# Substitutions in a minibinder against ribosomal protein uS5c

A phenylalanine is the only aromatic residue in this site on small ribosomal subunit protein uS5c from Ochrophyta, where valines and charged side chains make up most of the surface. The binder is a helical miniprotein of 65 residues. Every structure and every shift in binding described here comes from computation, not measurement.

Target sequence: MVQEKNTNRNNNRANTNWVRKVVKVRRITKVVKGGKKLRFGALVIIGNEKGLVGVGVGKADDVVEAVKKAANDGRRNLIMVPLTKTFSIPHVSTGQFGASNVLLKPASAGSGVIAGGSVRTLLEAAGVQNIMAKQLGSNNLLNNARATVCALQALKTLK

Starting binder: DDDDEIAEILSQIANLLIFEGDKELLKELLKAFKKYVSEETLEKYIEIFKKYLSDEEIEKILKEN

Backbone model:
Amino acid sequence: MVQEKNTNRNNNRANTNWVRKVVKVRRITKVVKGGKKLRFGALVIIGNEKGLVGVGVGKADDVVEAVKKAANDGRRNLIMVPLTKTFSIPHVSTGQFGASNVLLKPASAGSGVIAGGSVRTLLEAAGVQNIMAKQLGSNNLLNNARATVCALQALKTLK
Amino acid sequence: DDDDEIAEILSQIANLLIFEGDKELLKELLKAFKKYVSEETLEKYIEIFKKYLSDEEIEKILKEN
């Protein structure tokens, strides 16, 4: 007989270093028989500030559940950012998602994260400390976050 | 479902809604606070809501179930 594991705490080590940033909550009105029902949508960025970051979305009948679903969605879609010694990226990259385009440029130590909206939140959650980002096109928070993920995934570590 | 974890989520949302000026959704958020966290935890975080909601509005929401 294999002994049953009582280790429902596999997430404890991940949770000690994780940031969860709620970027947007919106009201969703759903028309059902008998009237209207209020639902919530949430956009969440999750990361460990050590290169792992994810973007998640969730919808639910209450706002806490929507955020939890979005966080779980982000955890299922983590990417690894190849951070340099100065906590920047190794080279220029672009990413596209929908009508959003994001351009990422390395920056020297001390520059900070020069970005706005969901792009800045995502880069900070990934642990990037020195970068310049430019949003080209749509100002949609989700699409800009996903375009940033695409730009980060295209990064190459050249030795 | 830790009381502190849920309160942290709700406080992040509250700050977003105050910045955006969405008073009606902030009221819905206060209802969620009452549903998910203890009264002791609610009292720690209620000051965020007082920045934008009147004492009368808060009391009305807290009396609802």
């Amino acid at each position: 007989m294999v002994q049953e594991k009582n280790t429902n705490r596999n997430n404890n080590r991940a949770n000690t270093n994780w940031v969860r940033k709620v970027v947007k909550v919106r009201r969703i009105t759903k028309v059902v028989k008998g009237g209207k029902k209020l639902r919530f949508g949430a956009l969440v960025i999750i990361g460990n500030e050590k290169g792992l970051v994810g973007v998640g979305v969730g919808k639910a009948d209450d706002v806490v559940e929507a955020v939890k679903k979005a966080a779980n969605d982000g955890r299922r879609n983590l990417i690894m950012v190849p951070l340099t010694k100065t906590f920047s990226i190794p080279h220029v990259s672009t990413g596209q998602f929908g009508a959003s385009n994001v351009l990422l440029k390395p920056a020297s130590a001390g520059s900070g994260v020069i970005a706005g909206g969901s792009v800045r939140t995502l880069l900070e959650a990934a642990g990037v400390q020195n970068i310049m980002a430019k949003q080209l096109g749509s100002n949609n928070l989700l699409n800009n976050a996903r375009a940033t993920v695409c730009a980060l995934q295209a990064l190459k570590t050249l030795k | 479902d830790d009381d502190d974890e849920i309160a942290e989520i709700l406080s992040q949302i509250a700050n977003l809604l105050i910045f955006e000026g969405d008073k009606e959704l902030l009221k819905e958020l206060l209802k969620a606070f009452k549903k998910y966290v203890s009264e002791e935890t609610l009292e720690k975080y209620i000051e965020i809501f007082k920045k934008y909601l009147s004492d009368e509005e808060i009391e009305k929401i807290l009396k609802e179930n």

In the starting model, binder helix 1 lies along the target strand from Arg20 to Val25 and against Val64 and Val67 of a target helix. Binder helix 2 meets the target's Phe40, Arg27, Leu38, Asp62 and Val64. Each round modifies the parent sequence, meaning the best design so far.

Round 1. The way I read the prediction, E5Y is a loss for binding. Glu5, in binder helix 1, forms a salt bridge with target Arg20, whereas the tyrosine variant cannot be placed reliably on the target. Removing the negative charge is a plausible cause, and Glu5 stays.

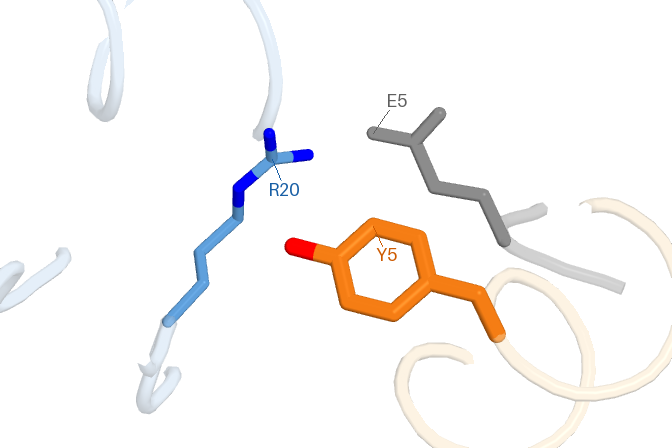
E5Y beside target Arg20, with the old side chain in gray, the new one in orange and the target in blue. These views use one predicted model apiece and draw its polar contacts as dashes; the discussion ignores those that don't recur across predictions.

Round 2. Once A7M is made, the binder is expected to grip the target more tightly than the parent sequence does. Neither side chain at this helix 1 position touches the target consistently. Elsewhere, binder Ile9 gains contact with target Val64 and Lys68, and binder Glu24 with target Arg27, suggesting an indirect effect. Met7 is carried forward.

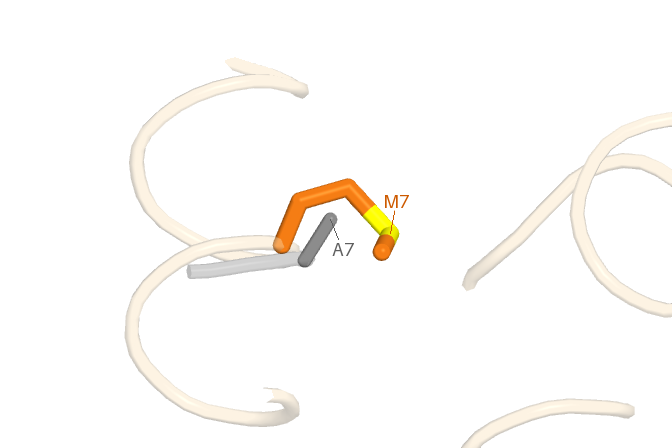
A7M, with no target residue near enough to draw.

Round 3. The modelled interaction between the target and the I9W variant suffers badly. Binder Ile9 nestles among target Arg20, Val64, Val67 and Lys68, and with tryptophan no convincing bound arrangement emerges. The double ring is probably too large for this space, so Ile9 remains.

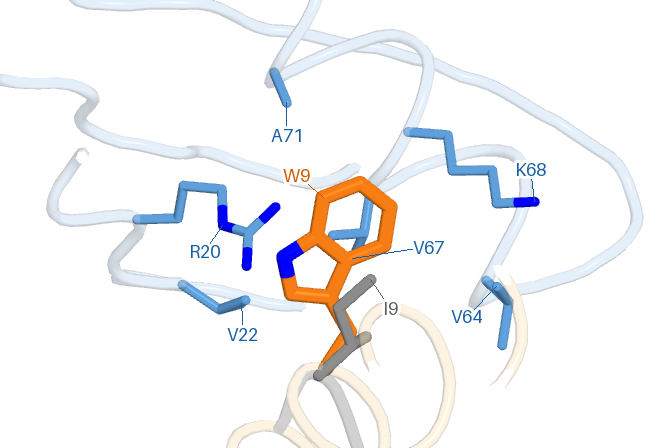
I9W among target Arg20, Val22, Val64, Val67, Lys68 and Ala71.

Round 4. Note on Y36R: predicted binding stays put. Tyr36, in binder helix 2, hydrogen-bonds to target Asp62 and rests against Asp62 and Val64. Arginine keeps the Val64 contact and forms salt bridges with target Asp62 and Glu65. Meanwhile binder Ile9 loses target Val64 and binder Glu24 loses target Arg27, which may offset the new bridges. Tyr36 is retained.

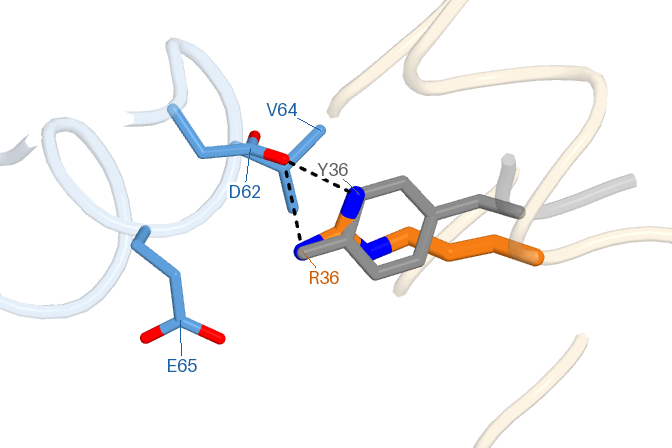
Y36R with target Asp62, Val64 and Glu65.

Round 5. As long as I13L is included, the binder is predicted to outbind the parent sequence. Both isomers reach from helix 1 to target Val25, Val63 and Val67, while binder Leu16 and Leu25 lose touch with target Val22 and Arg26, respectively. These contacts do not explain the gain, though leucine's branching may fit the valines better. Leu13 joins the parent sequence.

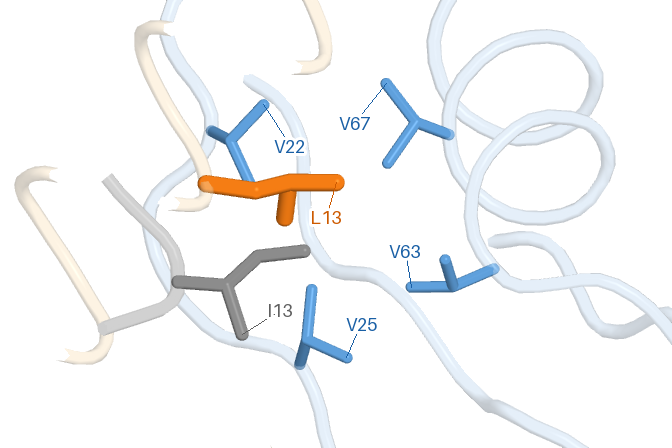
I13L with target Val22, Val25, Val63 and Val67.

Round 6. With L13F, computed binding comes out far weaker than for the parent sequence. Binder Leu13 fits against target Val25, Val63 and Val67, but the phenylalanine variant finds no dependable position. Both residues are hydrophobic, so the ring's size and rigidity are the likely problem. Leu13 stays.

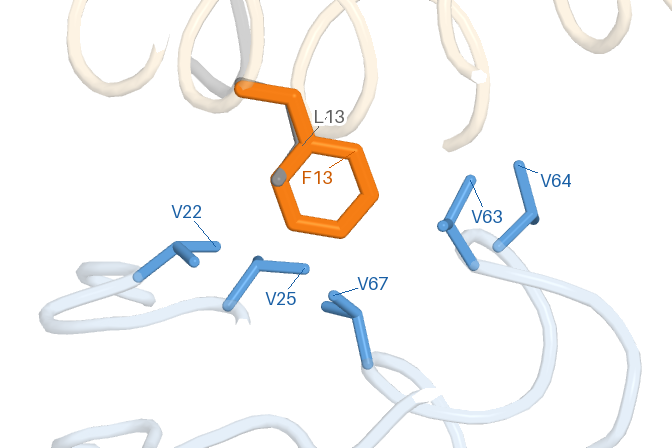
L13F with target Val22, Val25, Val63, Val64 and Val67.

Round 7. As I see it, Y36F is a large predicted loss for binding. Phenylalanine still lies against target Asp62 and Val64 and also reaches Glu65, but it lacks the hydroxyl that bonds to Asp62. Since arginine is tolerated here, a polar partner for Asp62 appears to matter more than a ring. The binder keeps Tyr36.

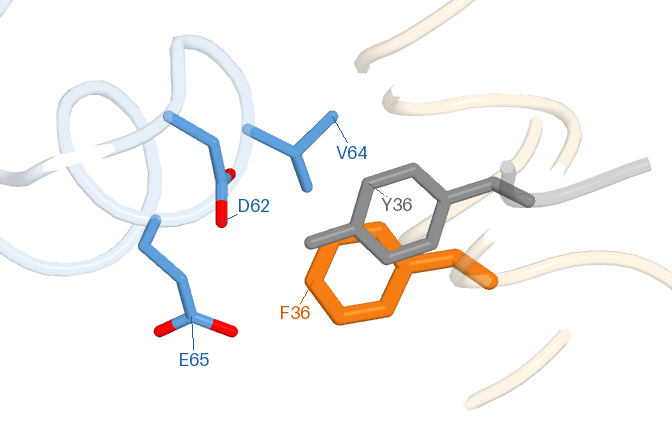
Y36F beside target Asp62, Val64 and Glu65.

Round 8. Once E5W, K35H and Y36R are made, the binder is expected to hold the target more loosely than the parent sequence does. Binder Trp5 spreads over target Arg20, Val67, Lys68 and Ala71 but gives up the Arg20 salt bridge. Binder His35 loses lysine's bridge to target Asp62, while Arg36 pairs with target Asp62 and Glu65. Among other shifts, binder Ile9 and Leu10 lose their contacts with target valines. No single substitution can be blamed, and none is kept.

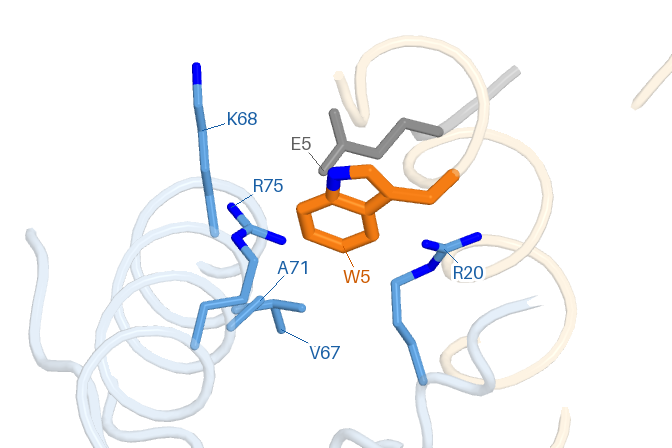
E5W with target Arg20, Val67, Lys68, Ala71 and Arg75.

Round 9. The predicted interaction between the target and the L13Q variant suffers severely. Leucine's fit against target Val25, Val63 and Val67 gives way to an uncertain placement of the binder. Valine side chains offer an amide no hydrogen bonds, so burying glutamine there is probably costly. Leu13 remains.

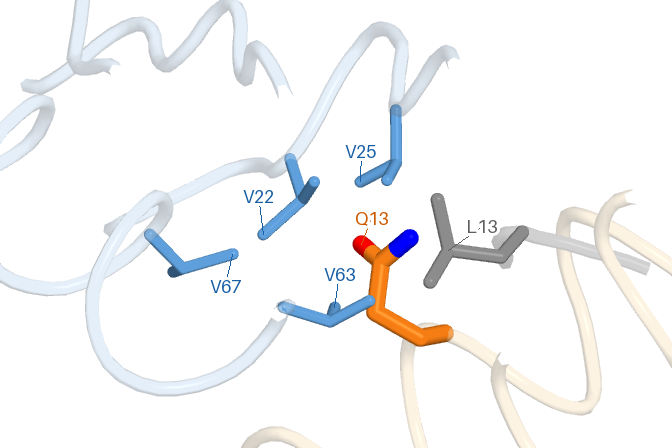
L13Q among target Val22, Val25, Val63 and Val67.

Round 10. Note on E8N: computed binding holds steady. The salt bridge from binder Glu8, in helix 1, to target Arg20 becomes a hydrogen bond. A neutral polar partner seems sufficient, perhaps because binder Glu5 still supplies a charge. The parent sequence is unchanged.

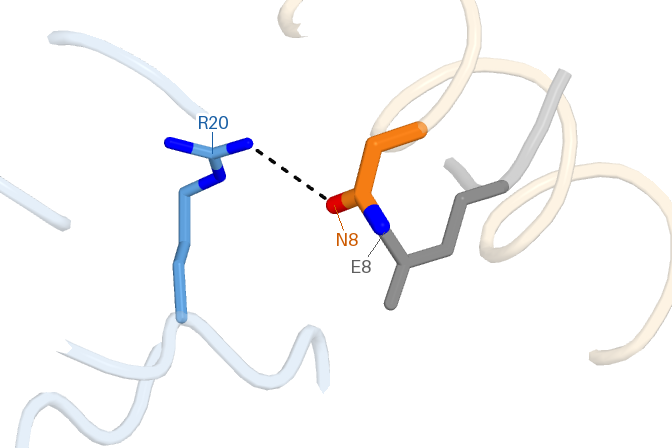
E8N beside target Arg20.

Round 11. As long as E20G is included, the binder is predicted to track the parent sequence closely. Binder Glu20, at the end of helix 1, forms a salt bridge with target Lys24, and glycine makes no lasting contact. The bridge apparently adds little, as is common where water competes for the charges. Glycine is not adopted.

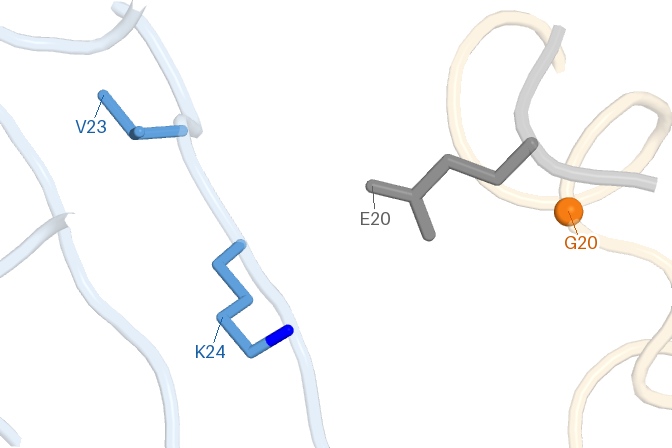
E20G with target Val23 and Lys24.

Round 12. With L17F, modelled binding comes out stronger than for the parent sequence. Leu17, in binder helix 1, has no consistent contact with the target, whereas phenylalanine reaches target Val25. The larger side chain probably covers hydrophobic surface that leucine leaves open. Phe17 is carried forward.

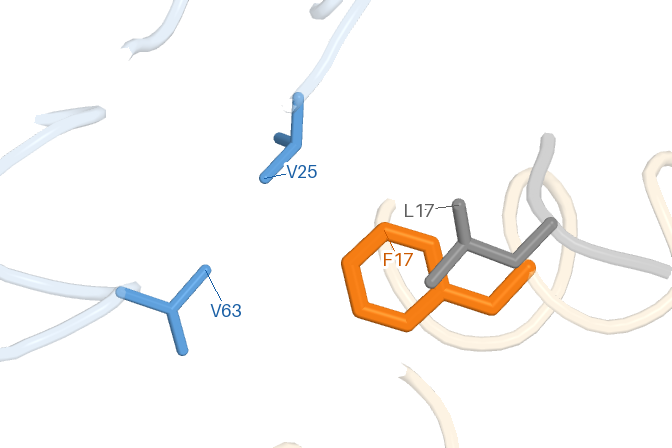
L17F with target Val25 and Val63.

Round 13. The way I see it, L13Q, now alongside binder Phe17, is a heavy predicted loss for binding. Binder Leu13 contacts target Val63 and Val67 in this parent sequence, and the glutamine variant again has no reliable bound position. The nearby ring does not appear to make a polar residue acceptable, so leucine stays.

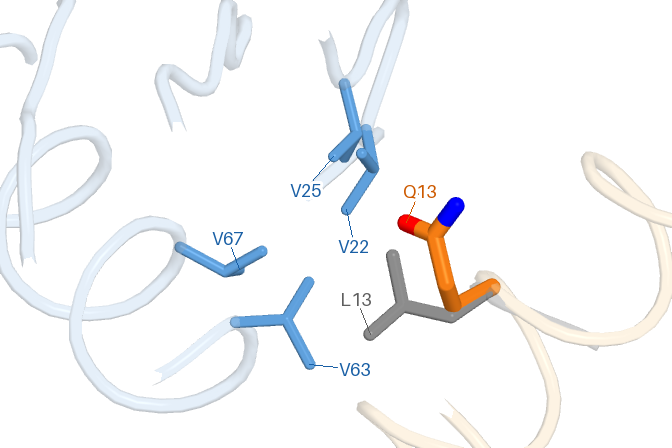
L13Q laid onto the earlier design's pose, with target Val22, Val25, Val63 and Val67.

Round 14. Once D1S, E8D and E28D are made, the binder is expected to grip more tightly than the parent sequence does. Binder Ser1 drops a contact with target Thr7, and binder Asp8 preserves the bridge to target Arg20. In binder helix 2, Asp28 stays against target Phe40, leaves Leu38 and gains a salt bridge with Arg27. Binder Asp22 loses its own bridge to that arginine, and binder Leu10 loses target Val64. All three substitutions are kept, with their separate contributions unknown.

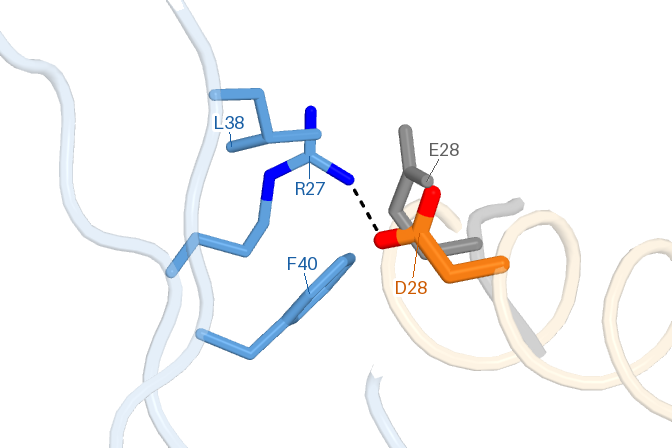
E28D with target Arg27, Leu38 and Phe40.

Round 15. The computed interaction between the target and the I48T variant is essentially unaffected. Position 48 lies in binder helix 3, where neither residue makes steady contact with the target, which probably explains the indifference. Ile48 remains.

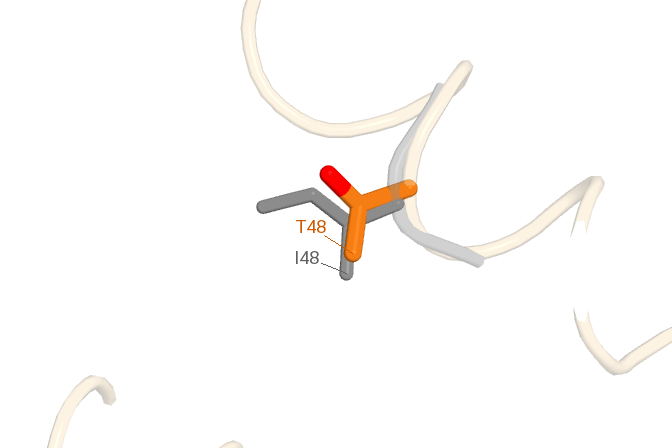
I48T, with no target residue close enough to show.

Round 16. Note on L13F: predicted binding goes down sharply. Binder Leu13 now rests against target Val63, and with phenylalanine the complex again cannot be modelled with confidence. The same result in a different parent sequence strengthens the case for a size limit here. Leu13 is retained.

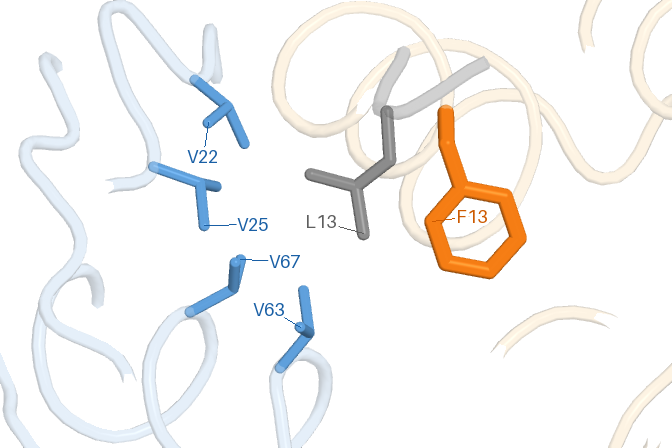
L13F beside target Val22, Val25, Val63 and Val67.

Round 17. As long as E5K is included, the binder is predicted to fall far short of the parent sequence. Binder Glu5 lies against target Arg20 and pairs with its charge, while the lysine variant has no trustworthy placement. Repulsion from Arg20 would explain why reversing the charge appears more damaging than removing it with tyrosine. Glu5 stays.

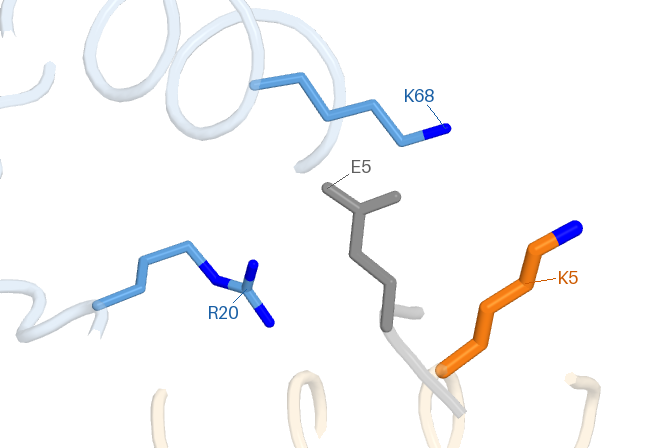
E5K laid onto the earlier design's pose, with target Arg20 and Lys68.

Round 18. With D2Y, predicted binding comes out about equal to that of the parent sequence. Asp2, at the start of binder helix 1, forms a salt bridge with target Lys68, which tyrosine only grazes. Binder Glu5 also loses its packing against target Arg20. Both contacts seem dispensable, and the substitution is not kept.

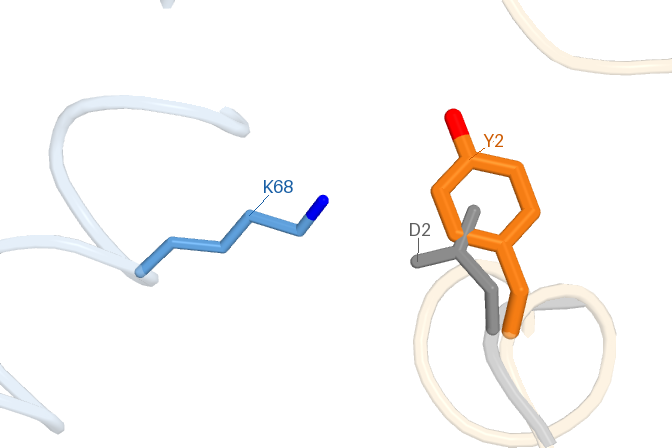
D2Y beside target Lys68.

The best design overall comes from round 14 and carries D1S, A7M, E8D, I13L, L17F and E28D. Its predicted binding is far better than that of the starting binder, and its interface is modelled with confidence.

Final binder: SDDDEIMDILSQLANLFIFEGDKELLKDLLKAFKKYVSEETLEKYIEIFKKYLSDEEIEKILKEN

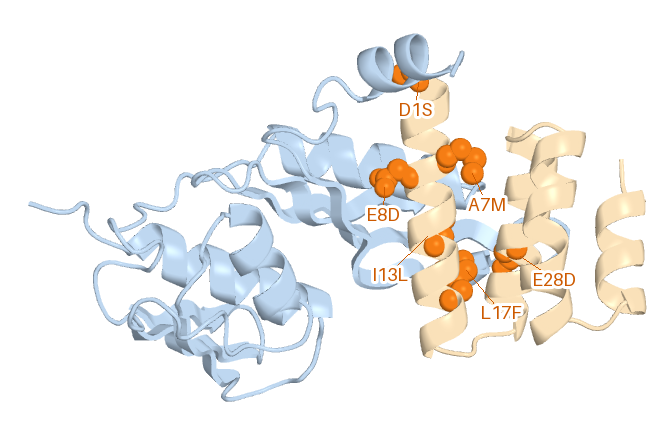
The final complex, with the target in pale blue, the binder in pale orange and side chains that differ from the start as orange spheres.

Against this target, the predictions favor carefully sized hydrophobic side chains over the valines: isoleucine at binder position 9, leucine at 13 and phenylalanine at 17. Around them, they favor an acid at binder position 5 for target Arg20, and a hydrogen-bond donor at 36, tyrosine or arginine, for target Asp62. Binder Met7 seems to help indirectly, while binder Asp28, facing target Arg27 and Phe40, is supported only as part of a group. Binder positions 2, 8, 20 and 48 tolerate the substitutions tried. The changes to avoid, on these predictions, are bulky rings at 9 or 13, a polar residue at 13, a neutral or positive residue at 5, and a side chain at 36 that cannot bond to the target's Asp62.